# Nanobody substitutions against a DUF4160 protein

The target is a DUF4160 domain-containing protein from unclassified Mycoplasmatales, possibly just one domain of it.

Target sequence: MPTWKIGEYRFYFKAGEPLKKHEPAHIHIRGTPHGKIQFWLEKPDKKSQQEITIKKMQGRVSPEEINEIKKLVIKHKDLFLAEWNKRKAKIENR

Starting nanobody, numbered sequentially along the chain: QVQLQESGGGLVAAGGSLRLSCAASGNTAYIDRMGWYRQAPGKERELVASITYLGKAKYADSVKGRFTISRDNAKNTVYLAMASLKPEDTAVYYCAALSPAELRDASDGEGAYNYWGQGTQVTVSS

Predicted starting complex, target first:
């Protein structure tokens, strides 16, 4: 599975993502020892005002970790979206 | 492509100080971890210090309290301030950088860096 080591964290997409053609882009983060976190890379629906927001958080991820990860997601958004869209194109060819 | 250029090496008396610089040029947009490694004659190359884009530093035990790593993200430059130098610090010092544009599973070792400078000699006389 492709991963990016950035800062103290690893950023990745799960096998099989996107699960469907219109799934909004999101990314998973490892390296938070007491929890897990995912961020949206785009607005998850029409009601959303912001692109880079928490999609899912399990356990405890500290405010400091959240802030660091958000900064890194923002900086690398285009890198992550390029890979997501490459995967999305494979679904469209099924 | 990223090019790394070290500067600031030289000859210094024991107890003295030096400041190494490493400037990155080329496709620098996604450079994250940068660091300094050193290799003395007859020894394996070892980590001296590393620092992430957000400023999280790590140090080898042998240099803690004497060396300080820092970076200027606007200049894509990393610095190593070396104080209280000892003859055993004599080595070639190499700058290294990770640009995660490549998709791979990275480790914390030397293999985690995909760019290296040519090295700068530091010699500490007794």
């Amino acid at each position: 599975m492709p991963t990016w080591k950035i800062g103290e964290y690893r950023f990745y997409f799960k096998a099989g993502e996107p699960l469907k053609k219109h799934e909004p882009a999101h990314i998973h983060i490892r390296g938070t020892p007491h929890g897990k976190i995912q961020f949206w890379l785009e607005k998850p629906d029409k009601k959303s005002q912001q692109e880079i927001t928490i999609k899912k958080m399990q356990g405890r991820v500290s405010p400091e970790e959240i802030n660091e990860i958000k900064k890194l997601v923002i900086k690398h958004k285009d890198l992550f979206l390029a890979e997501w869209n490459k995967r999305k194109a494979k679904i469209e060819n099924r | 492509q990223v090019q790394l250029q070290e500067s600031g090496g030289g000859l210094v008396a024991a107890g003295g100080s030096l400041r190494l610089s490493c400037a990155a040029s080329g496709n620098t947009a996604y450079i994250d971890r940068m660091g300094w490694y050193r290799q003395a004659p007859g020894k394996e190359r070892e980590l001296v210090a590393s620092i992430t884009y957000l400023g999280k530093a790590k140090y080898a035990d042998s240099v803690k309290g004497r060396f300080t790593i820092s970076r200027d993200n606007a200049k894509n430059t990393v610095y190593l301030a070396m104080a209280s130098l000892k003859p055993e610090d004599t080595a070639v010092y190499y700058c290294a950088a990770l640009s995660p544009a490549e998709l791979r599973d990275a480790s914390d070792g030397e293999g985690a860096y995909n760019y290296w400078g040519q090295g700068t000699q530091v010699t500490v006389s007794s």

All structures and binding outcomes here are computed predictions, not measurements.

## 1. What does D32A+P100K do?

The pair ranks worse than the starting design, which remains the working design. In the nanobody's CDR1, D32 rests against target I6 and hydrogen-bonds to the G7 backbone, while P100 in CDR3 meets target W4 and I6. The variant cannot be placed reliably, and either substitution could be responsible.

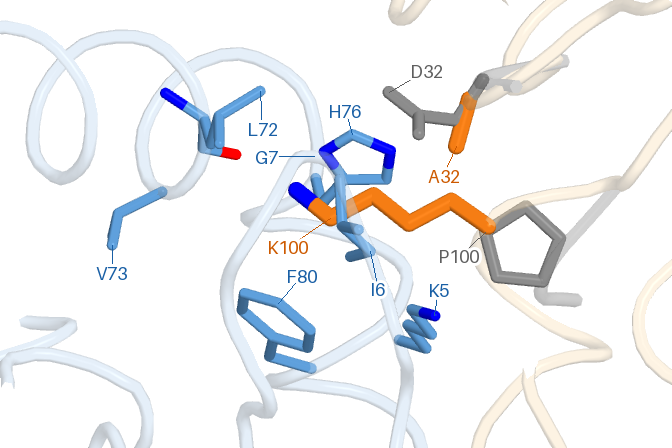
D32A+P100K is overlaid on the earlier pose near target K5, I6 and G7, with old side chains gray, new ones orange and target residues blue. The close-ups each come from a single predicted structure, whose polar contacts are dashed; a bond that most other predictions lack is treated as absent in the text.

## 2. How does L54V fare?

Predicted binding is reduced. L54 in CDR2 lies against E68 and L72 on a target helix. The valine variant has no dependable pose, but its shorter side chain may not reach that surface.

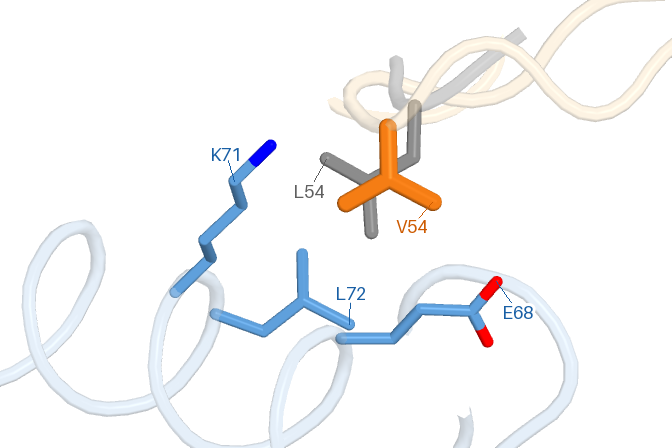
L54V is shown with target E68, K71 and L72.

## 3. What comes of A29K?

It ranks far better and becomes the working design. This CDR1 position keeps its backbone hydrogen bond to target K75. Elsewhere, binder L103 gains contact with target T3, while binder R104 loses a hydrogen bond to it. These shifts hardly explain the gain, though attraction between the lysine and nearby target D78 may contribute.

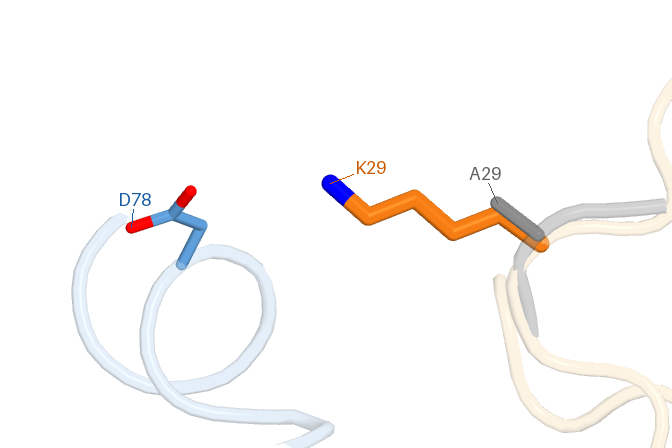
A29K is shown with target D78.

## 4. What happens with Y53R?

The variant is far less likely to bind, by the model. Y53 in CDR2 leans on target K75, and with arginine the pose becomes uncertain. Trading a flat ring for a positive charge beside a lysine is plausibly a poor exchange.

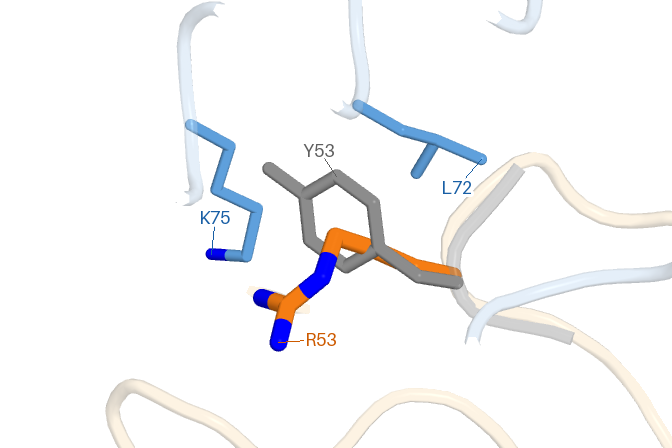
Y53R is overlaid on the earlier pose near target L72 and K75.

## 5. Where does Y30I rank?

It ranks far worse. Y30 in CDR1 sits against the target's helical H76 and L79, whereas the isoleucine variant finds no convincing fit. A nonpolar side chain alone seems insufficient, perhaps because it lacks tyrosine's ring and polar tip.

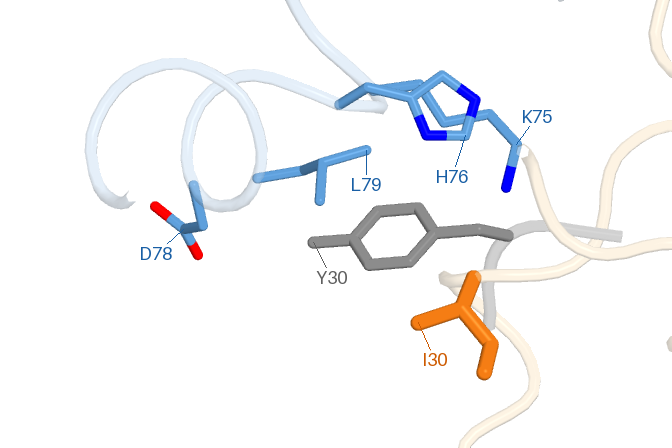
Y30I is shown with target K75, H76, D78 and L79.

## 6. What is the effect of L103F+R104Y?

This CDR3 pair reduces predicted binding. F103 keeps leucine's contacts with target P2 and W4 but loses T3 and E83. Y104 retains the backbone pairing with target T3, adds packing against W4 and K5, and hydrogen-bonds to the K5 backbone. Despite those additions, the pair falls short, and the trial cannot separate its two substitutions.

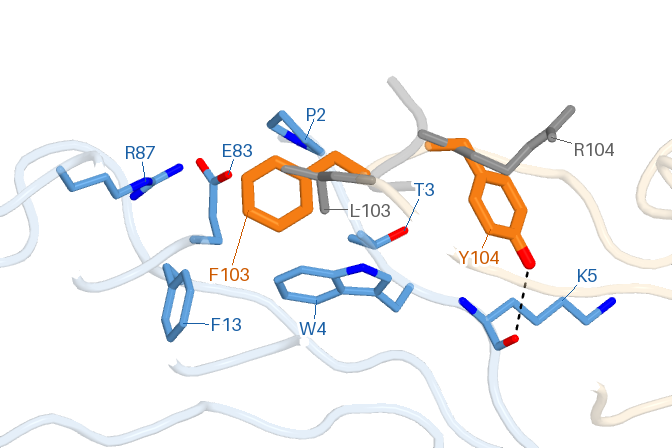
L103F+R104Y is shown with target P2, T3, W4, K5 and E83.

## 7. How does D32M+L54H compare?

It ranks far worse, with no trustworthy pose. Methionine cannot reproduce the aspartate's hydrogen bond to the target G7 backbone, and histidine puts a polar ring where leucine meets target E68 and L72. Either change, or both, could matter.

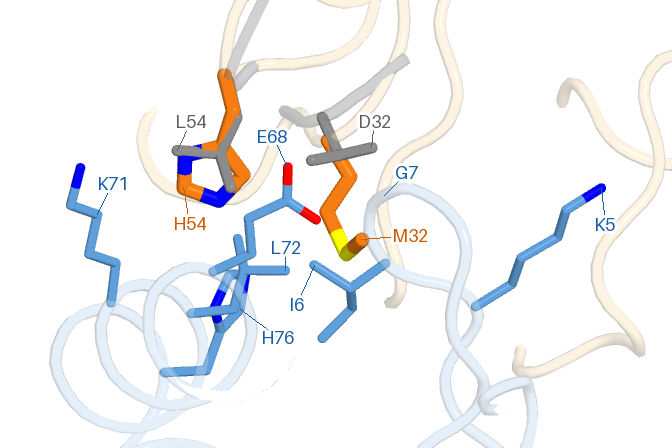
D32M+L54H is overlaid on the earlier pose near target I6, G7, E68 and L72.

## 8. What follows from R33P?

Predicted binding is sharply reduced, and the model cannot settle on a pose. R33 in CDR1 engages a target loop, hydrogen-bonding to the G7 backbone and forming a salt bridge with E8. Proline can supply neither interaction and may also distort the binder's backbone.

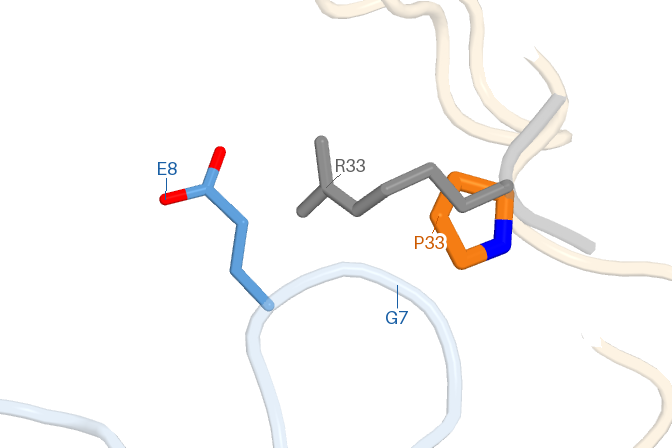
R33P is shown with target G7 and E8.

## 9. What does K58H+L103W change?

Predicted binding is essentially unchanged, so the pair is not kept. In CDR2, H58 only grazes target E8, giving up lysine's salt bridge, and binder K56 trades a salt bridge with target E68 for packing against E8. W103 keeps leucine's contacts and also reaches target F13. Extra packing may offset the lost charge pairs, or neither may matter much.

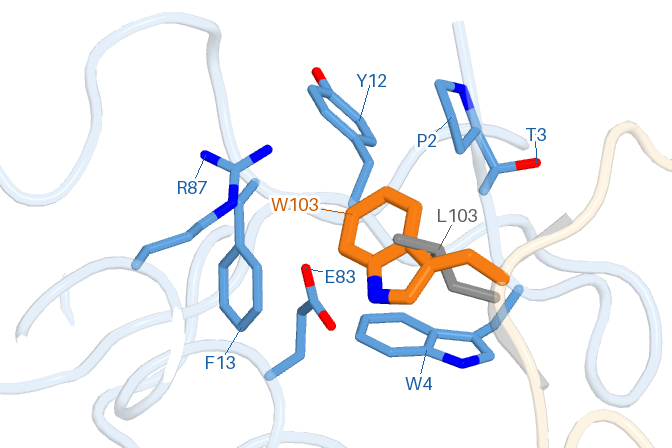
L103W is shown with target P2, T3, W4, F13 and E83.

## 10. How does the model judge L54R?

It ranks far worse and yields no reliable complex. Arginine could in principle pair with target E68, but it also brings charge near target K71 and hydrophobic L72. Leucine's nonpolar fit appears more valuable.

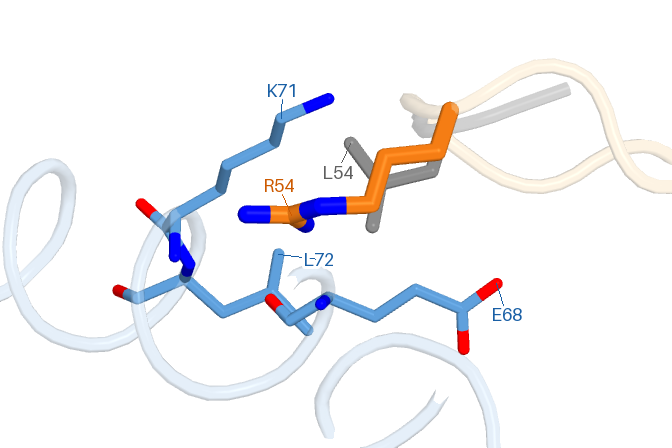
L54R is overlaid on the earlier pose near target E68, K71 and L72.

## 11. What about Y53D?

By the model, it is much less likely to bind, and its placement is uncertain. Aspartate is opposite in charge to target K75, yet fails as arginine does. This suggests that tyrosine's broad surface against the lysine matters more than charge.

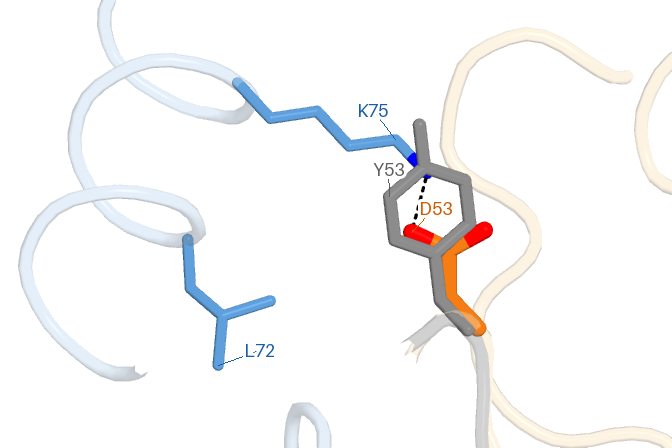
Y53D is shown with target L72 and K75.

## 12. And what does Y53G do?

It ranks worse. Glycine makes no lasting contact with the target, and binder K29 also loses its backbone hydrogen bond to target K75. The tyrosine ring may therefore help seat CDR1 against the helix.

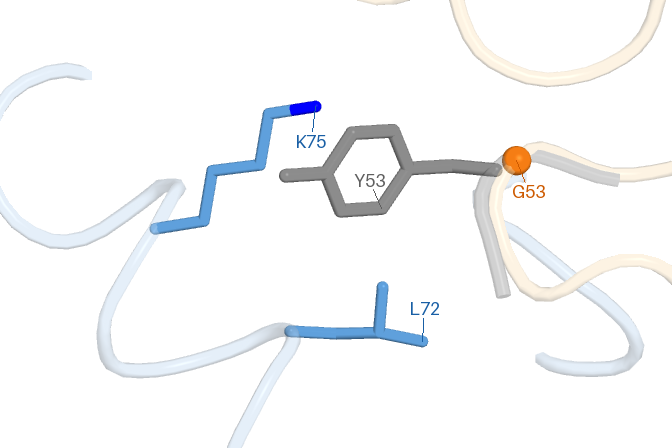
Y53G is shown with target L72 and K75.

## 13. Where does D105M land?

It ranks about the same and is not carried forward. In the working design, D105 in CDR3 only brushes target P2, and methionine likewise skims M1 and P2. Such marginal contact probably explains why swapping an acid for a nonpolar side chain matters so little.

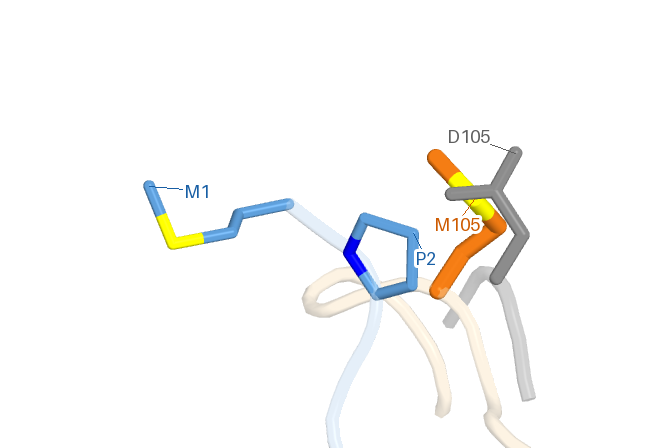
D105M is shown with target M1 and P2.

## 14. What is the result of P100V?

Predicted binding is improved, and this becomes the working design. Valine keeps the backbone hydrogen bond to target W4 and the packing against I6. It stops packing against W4, however, and binder L98 loses its packing on target K5. The contacts do not explain the gain, though valine may suit the strand's I6 or let CDR3 relax.

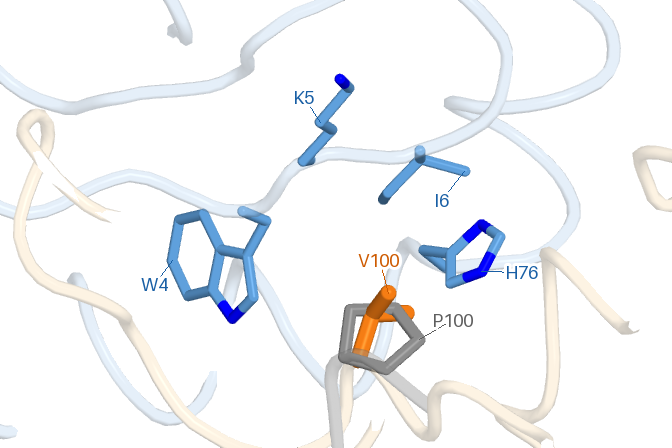
P100V is shown with target W4, K5, I6 and H76.

## 15. How does L54Q perform?

The design is less likely to bind, by the model. Glutamine still meets target E68 and L72 and adds a hydrogen bond to the E68 backbone. But binder Y30 loses its packing on target H76, and binder V100 its hydrogen bond to target W4. A polar group here may unsettle the wider fit.

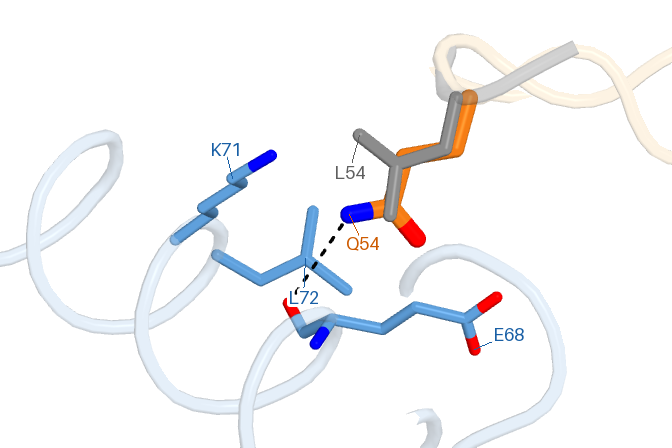
L54Q is shown with target E68, K71 and L72.

## 16. What happens with K29R?

Predicted binding is about level, so lysine stays. Arginine keeps the backbone hydrogen bond to target K75, adds a bond to that residue's backbone and forms a salt bridge with target D78. It also brings like charge near K75, while the Y30 and V100 contacts lost with L54Q disappear here too. Gains and losses may cancel.

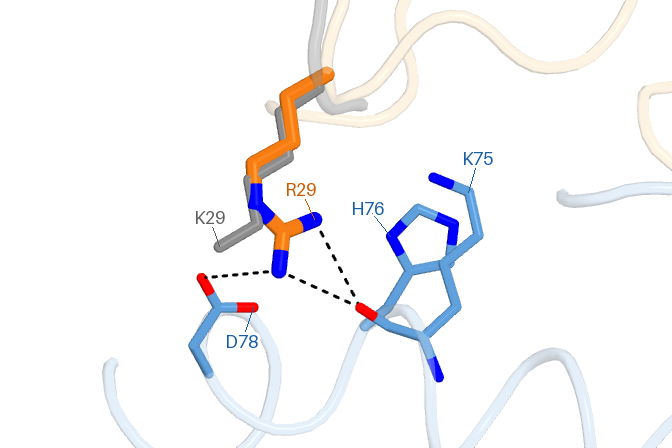
K29R is shown with target K75, H76 and D78.

## 17. What comes of Y30H+L98Q?

The pair ranks better and becomes the working design. H30 gives up tyrosine's contact with target L79, but still packs against H76 and now hydrogen-bonds to H76 and D78. In CDR3, where L98 scarcely reaches target K5, Q98 hydrogen-bonds to its backbone. Both add plausible polar matches, so neither can take sole credit.

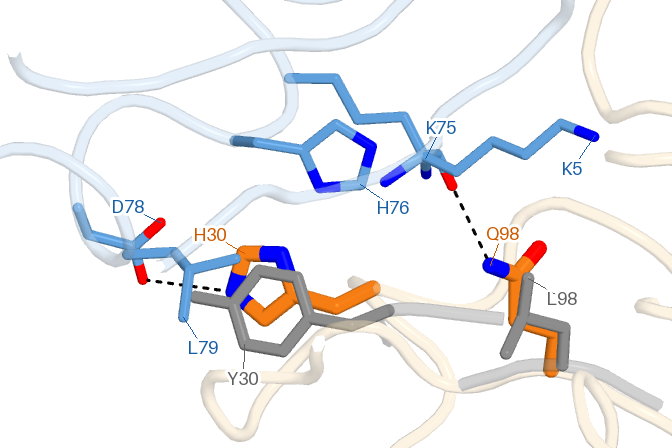
Y30H+L98Q is shown with target K5, K75, H76, D78 and L79.

## 18. How does L54T+L103F fare?

Predicted binding is reduced. T54 gains a hydrogen bond to target E68 and still touches L72, but loses leucine's contact with K71. F103 keeps target P2 and W4 and again loses E83. Reduced packing at either site could be the cause.

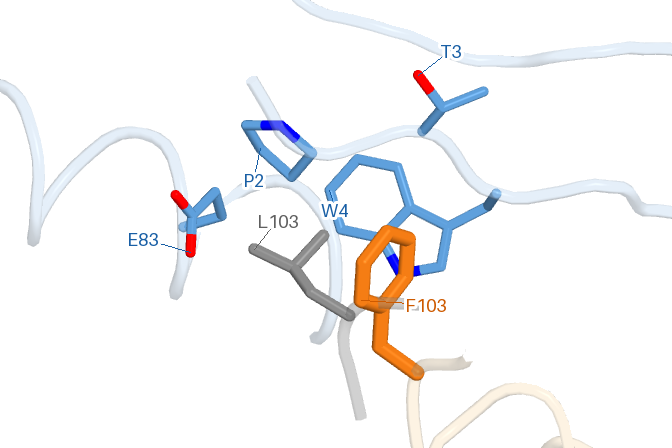
L103F is shown with target P2, T3, W4 and E83.

## 19. What does A106G do?

It ranks about the same, leaving the working design as it is. A106 in CDR3 rests on target R10, whereas glycine makes only glancing contact with T3 and R10. The alanine's methyl group appears to contribute little.

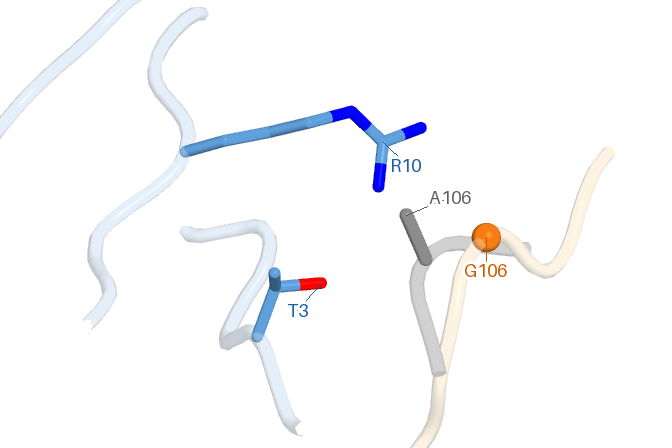
A106G is shown with target T3 and R10.

## What does this target want from a binder?

The best design carries A29K+Y30H+L98Q+P100V and ranks far better than the start, with a confidently predicted interface.

Final sequence: QVQLQESGGGLVAAGGSLRLSCAASGNTKHIDRMGWYRQAPGKERELVASITYLGKAKYADSVKGRFTISRDNAKNTVYLAMASLKPEDTAVYYCAAQSVAELRDASDGEGAYNYWGQGTQVTVSS

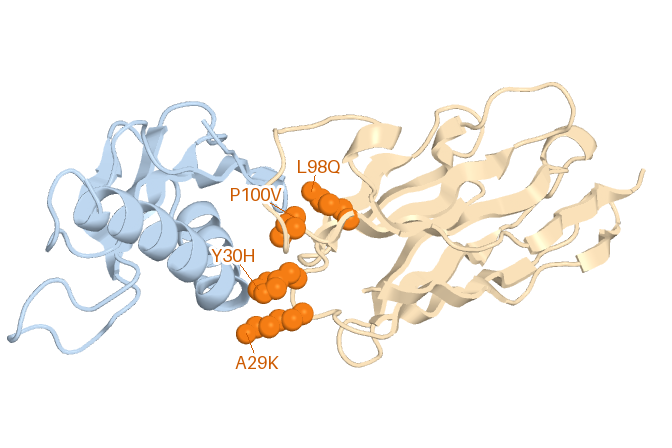
The whole final complex is shown with the target pale blue, the binder pale orange and side chains that differ from the start as orange spheres.

Along the target's helical surface, the predictions favor lysine or arginine at binder position 29, where the final K29 forms a salt bridge with target D78. Position 30 seems to suit a ring with polar character against target H76, with histidine favored in combination with Q98. Binder Y53 supplies an aromatic face for target K75, and L54 a nonpolar fit across target E68, K71 and L72.

Near the target's N-terminus, the predictions favor keeping binder R33, and probably D32, for their bonds to the G7 backbone and R33's pairing with E8. In CDR3, V100 covers target I6, Q98 bonds to the K5 backbone, and L103 meets P2, W4 and E83. Binder D108 pairs with target K5 but is untested, while positions 105 and 106 tolerate the substitutions tried.

The predictions disfavor charge or glycine at binder position 53, shorter or polar side chains at 54, isoleucine at 30 and proline at 33. Phenylalanine at 103 is suspect, though tried only in pairs. A new hydrogen bond or salt bridge does not by itself improve predicted binding, particularly when established packing is lost.